# Mutations in a nanobody designed against a winged helix-turn-helix transcriptional regulator from a Phycisphaeraceae bacterium

Target sequence: MTIDRETDDAPDRPDGDHVIPEMLALSDPVHRRLLMRLSLGSATADTLAALVGLELSEVQRGLEHLVEIRLVVRQREGVGHEMFYDLDPRAAFTPDGEFTRIVIRCDNGMLSEIELRVLTAEWM

Starting nanobody, numbered sequentially like the target: QVQLVETGGGLVQPGGSLKLSCAASGSISSIYRMGWYRQAPGKQRELVATMHSTGYAYSEDSVKGRFTISRDNAKNTVYLQMNSLKPEDTAVYYCNARVEDPDYDGYWGQGTQVTVSS

The two are predicted to dock like this:
Amino acid sequence: MTIDRETDDAPDRPDGDHVIPEMLALSDPVHRRLLMRLSLGSATADTLAALVGLELSEVQRGLEHLVEIRLVVRQREGVGHEMFYDLDPRAAFTPDGEFTRIVIRCDNGMLSEIELRVLTAEWM
Amino acid sequence: QVQLVETGGGLVQPGGSLKLSCAASGSISSIYRMGWYRQAPGKQRELVATMHSTGYAYSEDSVKGRFTISRDNAKNTVYLQMNSLKPEDTAVYYCNARVEDPDYDGYWGQGTQVTVSS
Repeated sequence: MTIDRETDDAPDRPDGDHVIPEMLALSDPVHRRLLMRLSLGSATADTLAALVGLELSEVQRGLEHLVEIRLVVRQREGVGHEMFYDLDPRAAFTPDGEFTRIVIRCDNGMLSEIELRVLTAEWM
Repeated sequence: QVQLVETGGGLVQPGGSLKLSCAASGSISSIYRMGWYRQAPGKQRELVATMHSTGYAYSEDSVKGRFTISRDNAKNTVYLQMNSLKPEDTAVYYCNARVEDPDYDGYWGQGTQVTVSS
């Protein structure tokens, strides 16, 4: 009686090798449009909905997720007393000509940073 | 750690011009975006224009063609040239700086009043 289940079928990935939340978020067209617009400056959810042409509820859900994974922050109220959203400080989206350089620092994980260069028009 | 000082606001007639300045000081090497926001009475604060450290400039459609953001890197200062001013441009204008430091949300100036009135 032979059991030939080779350990070659064992996961090739180490423990913790799973979907990277930041990369999954960047694959979503709604998240891309929100992040690219926020790279230009902070905004309220109402303003974002108008600018990207989405329902407010869909924008709010996208923002909530992006806050949860720390790509977006809610700014504290100050003068004006509105809730603004902006990129999390660990995430830099820096337009340069036709491209946007994206750097996301992942300080305490297995990955130290994510760096991408994308065509700005394709992500807006 | 970053201080922003706004100047250049004032009273001007419709069709006139003003130039706002925002000088940054302190720990400025980490600033990657500076910009102007405005808030009129009874309205939400809104983005006007931004300048990224790469030199990329952006202006909202409502001011595009009339307002121009520019930068003097030697002085760590951004400017907002405001031409063809209209009464609806009346607001307090705020400078904002965003930094790459993960412990900071960004920095705001005190604001400077721009009033466009006959």

All structures and effects on binding described here were computed, and none was measured.

## Serine in place of Thr54

The starting nanobody served as the reference. The first mutant carried serine in place of Thr54, a CDR2 residue that lay against the target's Thr94 and Asp96 and hydrogen bonded to the Pro95 backbone. Predicted binding was essentially unchanged, and the reference was kept. Serine retained the hydrogen bond and the Asp96 contact but lost Thr94, suggesting that threonine's methyl group contributed little.

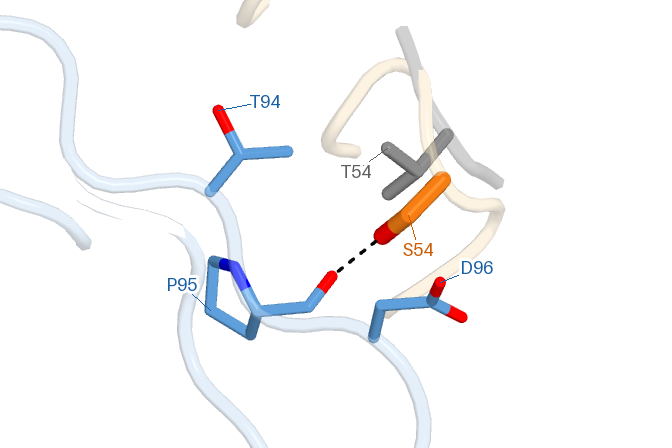
Serine (orange) in place of Thr54 (gray), with the target's Thr94, Pro95 and Asp96 (blue). The close-ups each come from a single predicted structure, whose polar contacts are dashed; only those that persist from model to model count as bonds in the text.

## Phenylalanine in place of Tyr58

Tyr58, also in CDR2, rested on Leu40 in a target helix. Phenylalanine in its place was predicted to be tolerated, though it offered no gain and was not adopted. The ring still met Leu40, so the hydroxyl appeared dispensable.

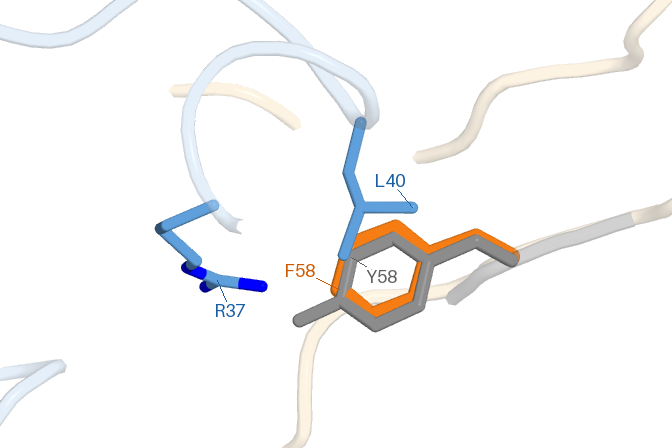
Phenylalanine in place of Tyr58, with the target's Arg37 and Leu40.

## Asparagine in place of Asp101

Asparagine in place of Asp101 removed a charge from CDR3, where the aspartate only grazed the target's Pro89. Computed binding stayed about level, and the reference stood. Asparagine brushed Pro89 and Arg105 of the target, probably too lightly for the lost charge to matter.

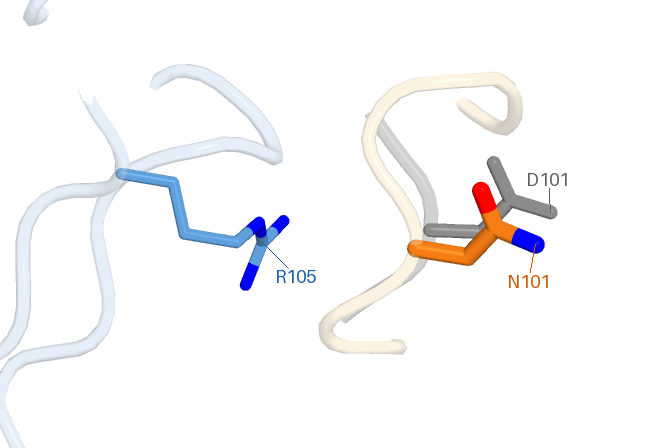
Asparagine in place of Asp101, with the target's Arg105.

## Tryptophan in place of Thr50

Thr50 in CDR2 formed a hydrogen bond with the backbone of the target's Leu40. Tryptophan in its place was predicted to impair binding severely and was rejected. No reliable arrangement of the complex emerged. The large indole probably could neither fit so near the target backbone nor reproduce the hydroxyl's bond.

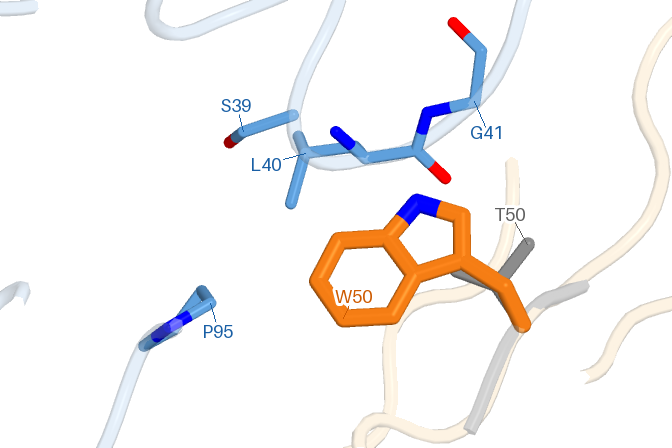
Tryptophan in place of Thr50, superimposed on the reference pose, with the target's Ser39, Leu40, Gly41 and Pro95.

## Glutamate in place of Arg98

This mutant had glutamate in place of Arg98, a CDR3 residue that lay along a target strand, making a salt bridge with Asp86 and a hydrogen bond to the Leu87 backbone. Computed binding went down sharply, and the mutation was discarded. The nanobody could not be placed with confidence. Glutamate would set one negative charge against another and could not donate the backbone hydrogen bond, which probably explained the loss.

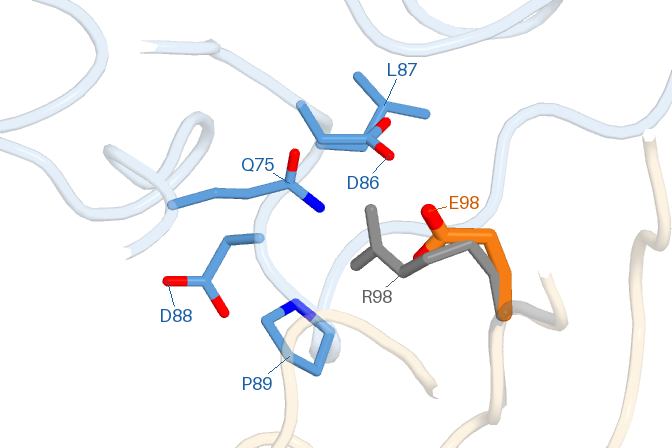
Glutamate in place of Arg98, superimposed on the reference pose, with the target's Gln75 and Asp86 through Pro89.

## Aspartate in place of Tyr58

Aspartate in place of Tyr58 exchanged the ring resting on the target's Leu40 for a short, charged side chain. It was predicted to be highly damaging and was dropped. The pose became uncertain. Since phenylalanine had been tolerated, the position seemed to need a nonpolar surface against the leucine, which a carboxylate could not supply.

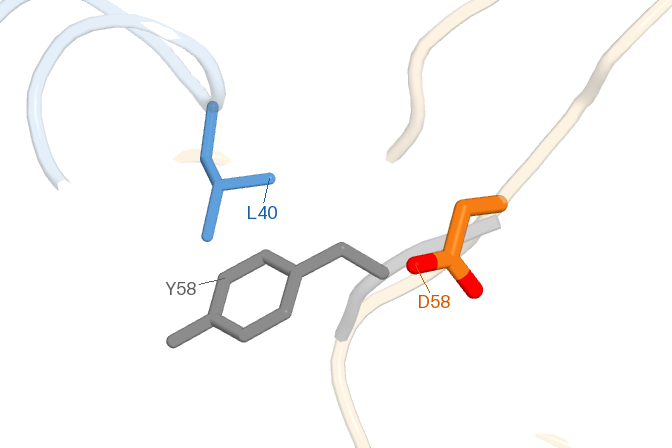
Aspartate in place of Tyr58, with the target's Leu40.

## Leucine in place of Tyr32 and Arg33, tryptophan in place of Asp101

Leucines entered CDR1 in place of Tyr32 and Arg33, together with tryptophan in place of the peripheral Asp101. Tyr32 had skimmed the target's Leu87, Ala91 and Thr94. Arg33 had hydrogen bonded to the backbone of its Leu38 and Ser39, contacted Leu40 and formed a salt bridge with Asp86.

Predicted binding was greatly reduced, so the reference remained. No dependable pose was found. Losing the arginine's polar bonds was a plausible cause, but the mutations could not be separated.

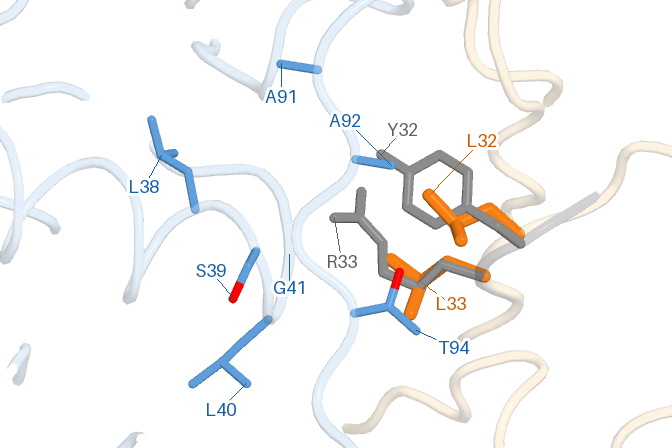
Leucine in place of Arg33 and Tyr32, superimposed on the reference pose, with the target's Leu38 through Gly41, Ala91, Ala92 and Thr94.

## Lysine in place of Arg33, alanine in place of Thr50, phenylalanine in place of Tyr58

Lysine, alanine and phenylalanine stood in place of Arg33, Thr50 and Tyr58, respectively, all of which had engaged the target's Leu40. The combination was predicted to destabilize the complex strongly and was set aside. Its binding mode was unresolved. Phenylalanine had been harmless alone, pointing to the other mutations: lysine kept the charge but lacked arginine's branched hydrogen bond donors, and alanine had no hydroxyl.

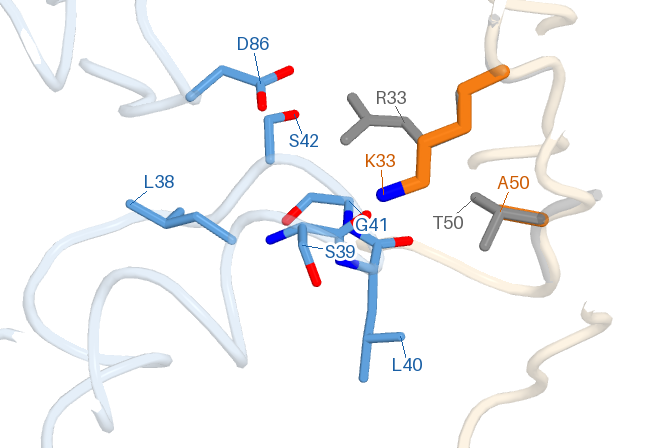
Lysine in place of Arg33 and alanine in place of Thr50, superimposed on the reference pose, with the target's Leu38 through Ser42 and Asp86.

## Lysine in place of Arg33, tyrosine in place of Thr54, tryptophan in place of Glu100

Lysine in place of Arg33, which linked the target's helix to Asp86, was combined with tyrosine in place of Thr54, beside the target's Pro95, and tryptophan in place of Glu100, a CDR3 residue just reaching the target's Arg105. Computed binding fell steeply, and none was retained. No trustworthy structure resulted. The lysine, crowding by the new rings, or both could have been responsible.

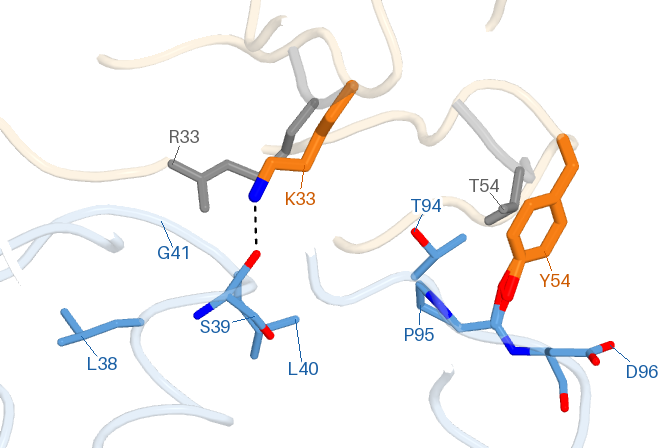
Lysine in place of Arg33 and tyrosine in place of Thr54, with the target's Leu38 through Gly41 and Thr94 through Asp96.

## Phenylalanine in place of Tyr56

Tyr56 in CDR2 sat against the target's Pro95. With phenylalanine in its place, predicted binding hardly moved, and the reference was unaltered. The proline contact persisted, implying that it relied on the nonpolar part of the side chain.

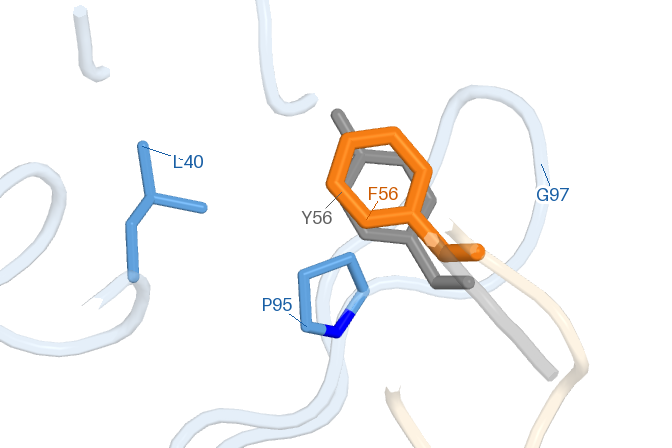
Phenylalanine in place of Tyr56, with the target's Leu40, Pro95 and Gly97.

## Tryptophan in place of Tyr32, isoleucine in place of Arg33, serine in place of Asp101

Tryptophan in place of Tyr32 and serine in place of Asp101 altered residues in light contact with the target, while isoleucine in place of Arg33 removed the partner of the target's Leu38, Ser39 and Asp86. The mutant was predicted to impair binding greatly and went no further. Its placement was again uncertain. Isoleucine could not make arginine's polar bonds, a likely contributor, although it was not tested alone.

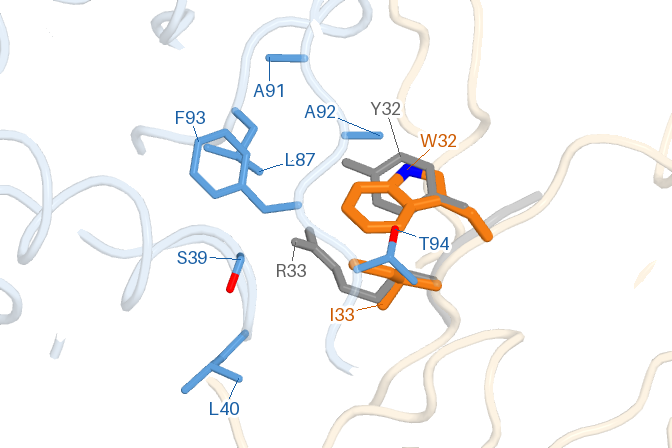
Isoleucine in place of Arg33 and tryptophan in place of Tyr32, superimposed on the reference pose, with the target's Ser39, Leu40, Leu87 and Ala91 through Thr94.

## Glutamine in place of Tyr32

Glutamine was introduced in place of Tyr32, which had loosely approached the target's Leu87, Ala91 and Thr94. It was predicted to be neutral and was not carried forward. Glutamine only brushed the target's Ala92. Meanwhile, the nanobody's Arg98 traded its Asp86 salt bridge for hydrogen bonds to the target backbone at Asp88 and Ala91, which may have compensated.

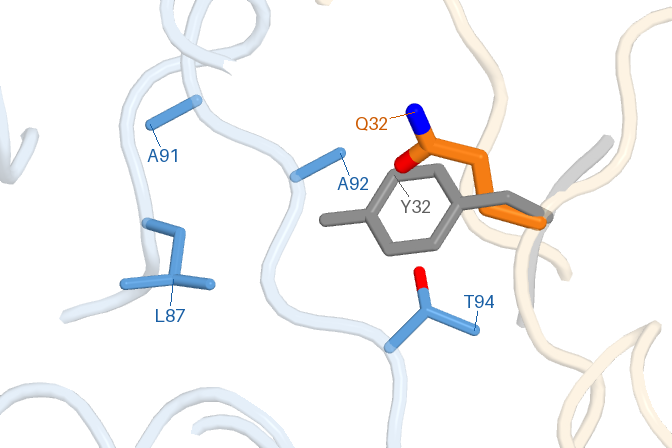
Glutamine in place of Tyr32, with the target's Leu87, Ala91, Ala92 and Thr94.

## Valine in place of Tyr56, arginine in place of Pro102, leucine in place of Tyr104

Valine in place of Tyr56, which rested on the target's Pro95, accompanied arginine in place of Pro102 and leucine in place of Tyr104, CDR3 residues that grazed the target's Pro89. Predicted binding was reduced, and the reference was kept. Valine still met Pro95 and the new CDR3 residues touched the target only faintly, while the nanobody's His52 lost the target's Thr94. These small differences did not identify a cause.

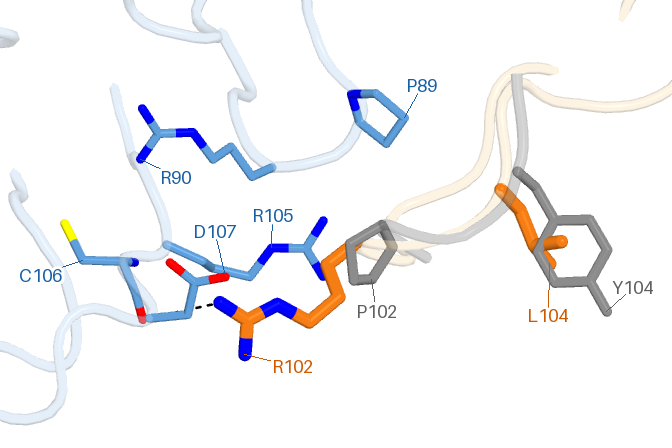
Arginine in place of Pro102 and leucine in place of Tyr104, with the target's Pro89, Arg90 and Arg105 through Asp107.

## Leucine in place of Arg98

Leucine in place of Arg98 put a nonpolar side chain where arginine had bonded to the target's Asp86 and Leu87. Computed binding went down, though less than with glutamate, and the mutant was rejected. Leucine still touched Asp86 but made neither polar bond. The pose shifted, and the nanobody's Arg33 and His52 lost some contacts. Arg98 therefore seemed to help position the nanobody, through either the salt bridge or backbone hydrogen bonds.

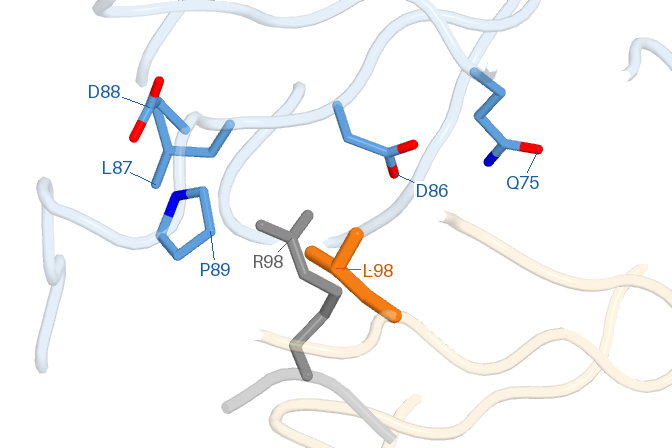
Leucine in place of Arg98, with the target's Gln75 and Asp86 through Pro89.

## Phenylalanine in place of His52, serine in place of Thr54 and Asp101

His52 in CDR2 hydrogen bonded to the target's Ser39 backbone and lay against Leu40, Thr94 and Pro95. Phenylalanine in its place was combined with serines in place of Thr54, beside the target's Pro95, and Asp101, near its Pro89. Predicted binding was greatly improved, and this mutant became the reference.

Phenylalanine gave up the hydrogen bond but kept the other contacts. Ser54 still bonded to the Pro95 backbone, and Ser101 remained peripheral. A more hydrophobic ring plausibly suited the leucine and proline, and Ser54 alone had been neutral, but no mutant isolated Phe52 or Ser101.

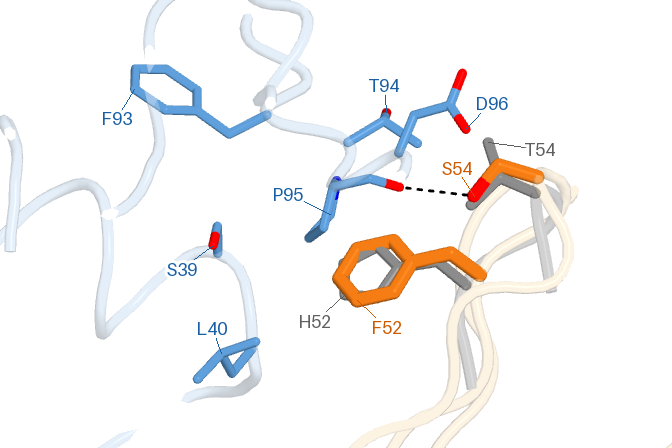
Phenylalanine in place of His52 and serine in place of Thr54, with the target's Ser39, Leu40 and Phe93 through Asp96.

## Lysine in place of Arg33 and Tyr58, phenylalanine in place of Tyr104

The new reference received lysines in place of Arg33, bonded to the target's helix and Asp86, and Tyr58, resting on its Leu40, plus phenylalanine in place of Tyr104, near its Pro89. Together these were predicted to be very damaging and were discarded. No credible pose was obtained. Disrupted Arg33 bonding and a charge beside Leu40 were both possible explanations.

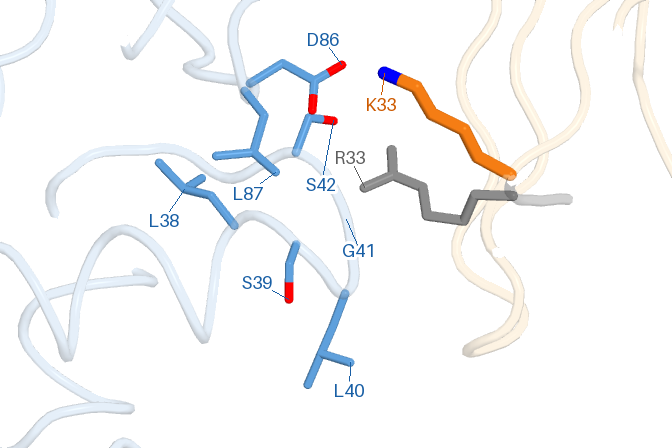
Lysine in place of Arg33, with the target's Leu38 through Ser42, Asp86 and Leu87.

## Leucine in place of Val99

Leucine was introduced in place of Val99, a CDR3 residue with no persistent target contact. It was predicted to stabilize the complex, and the mutant became the reference. Leucine made no lasting contact either, but the nanobody's Tyr32 now lay against the target's Phe93 and hydrogen bonded to its backbone, while Phe52 gained contact with the target's Ser39. The effect was probably indirect, perhaps through repacking of the nanobody's loops.

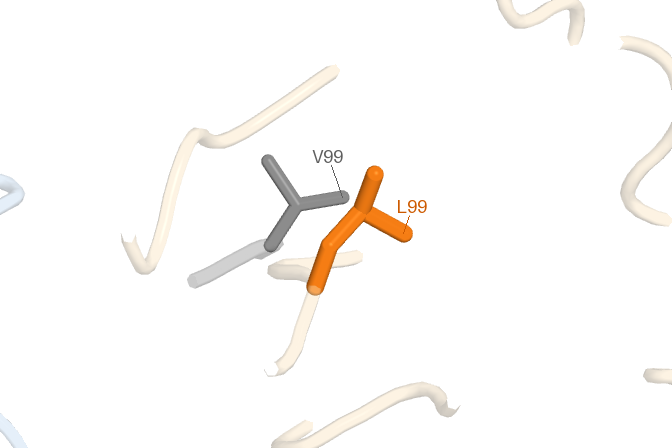
Leucine in place of Val99, with no target residue near enough to be shown.

## The resulting design and what the predictions favored

The best design carried phenylalanine in place of His52, serine in place of Thr54 and Asp101, and leucine in place of Val99. Its interface was modelled with confidence, and its predicted binding was far better than at the start.

Final sequence: QVQLVETGGGLVQPGGSLKLSCAASGSISSIYRMGWYRQAPGKQRELVATMFSSGYAYSEDSVKGRFTISRDNAKNTVYLQMNSLKPEDTAVYYCNARLESPDYDGYWGQGTQVTVSS

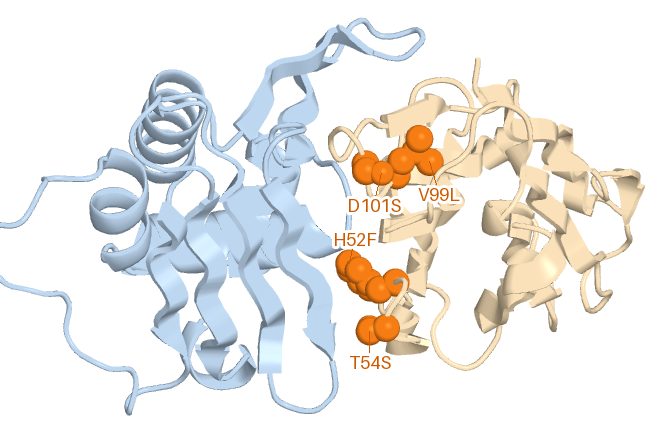
The final complex, with the target in pale blue, the nanobody in pale orange and the mutated side chains as orange spheres.

The predictions favored nonpolar cover for the target's Leu40 and Pro95, provided by rings at nanobody positions 52, 56 and 58. Phenylalanine served as well as tyrosine at 56 and 58. Small hydroxyl side chains at 50 and 54 suited the target backbone at Leu40 and Pro95. Arginine was favored at 98 and probably at 33, each pairing with the target's Asp86 and donating hydrogen bonds to its backbone. Every mutant lacking Arg33 had much poorer predicted binding, although all carried other mutations.

Leucine was preferred to valine at 99. In the final model, the nanobody's Tyr32 lay along the target's Ala92 to Thr94, and its Tyr104 against Pro89 to Ala92 and Arg105. The untested framework residues Tyr37, Gln44, Arg45 and Leu47 extended the interface. The predictions argued against bulk at 50, charge at 58, an acidic or nonpolar residue at 98, and replacing Arg33, even with lysine.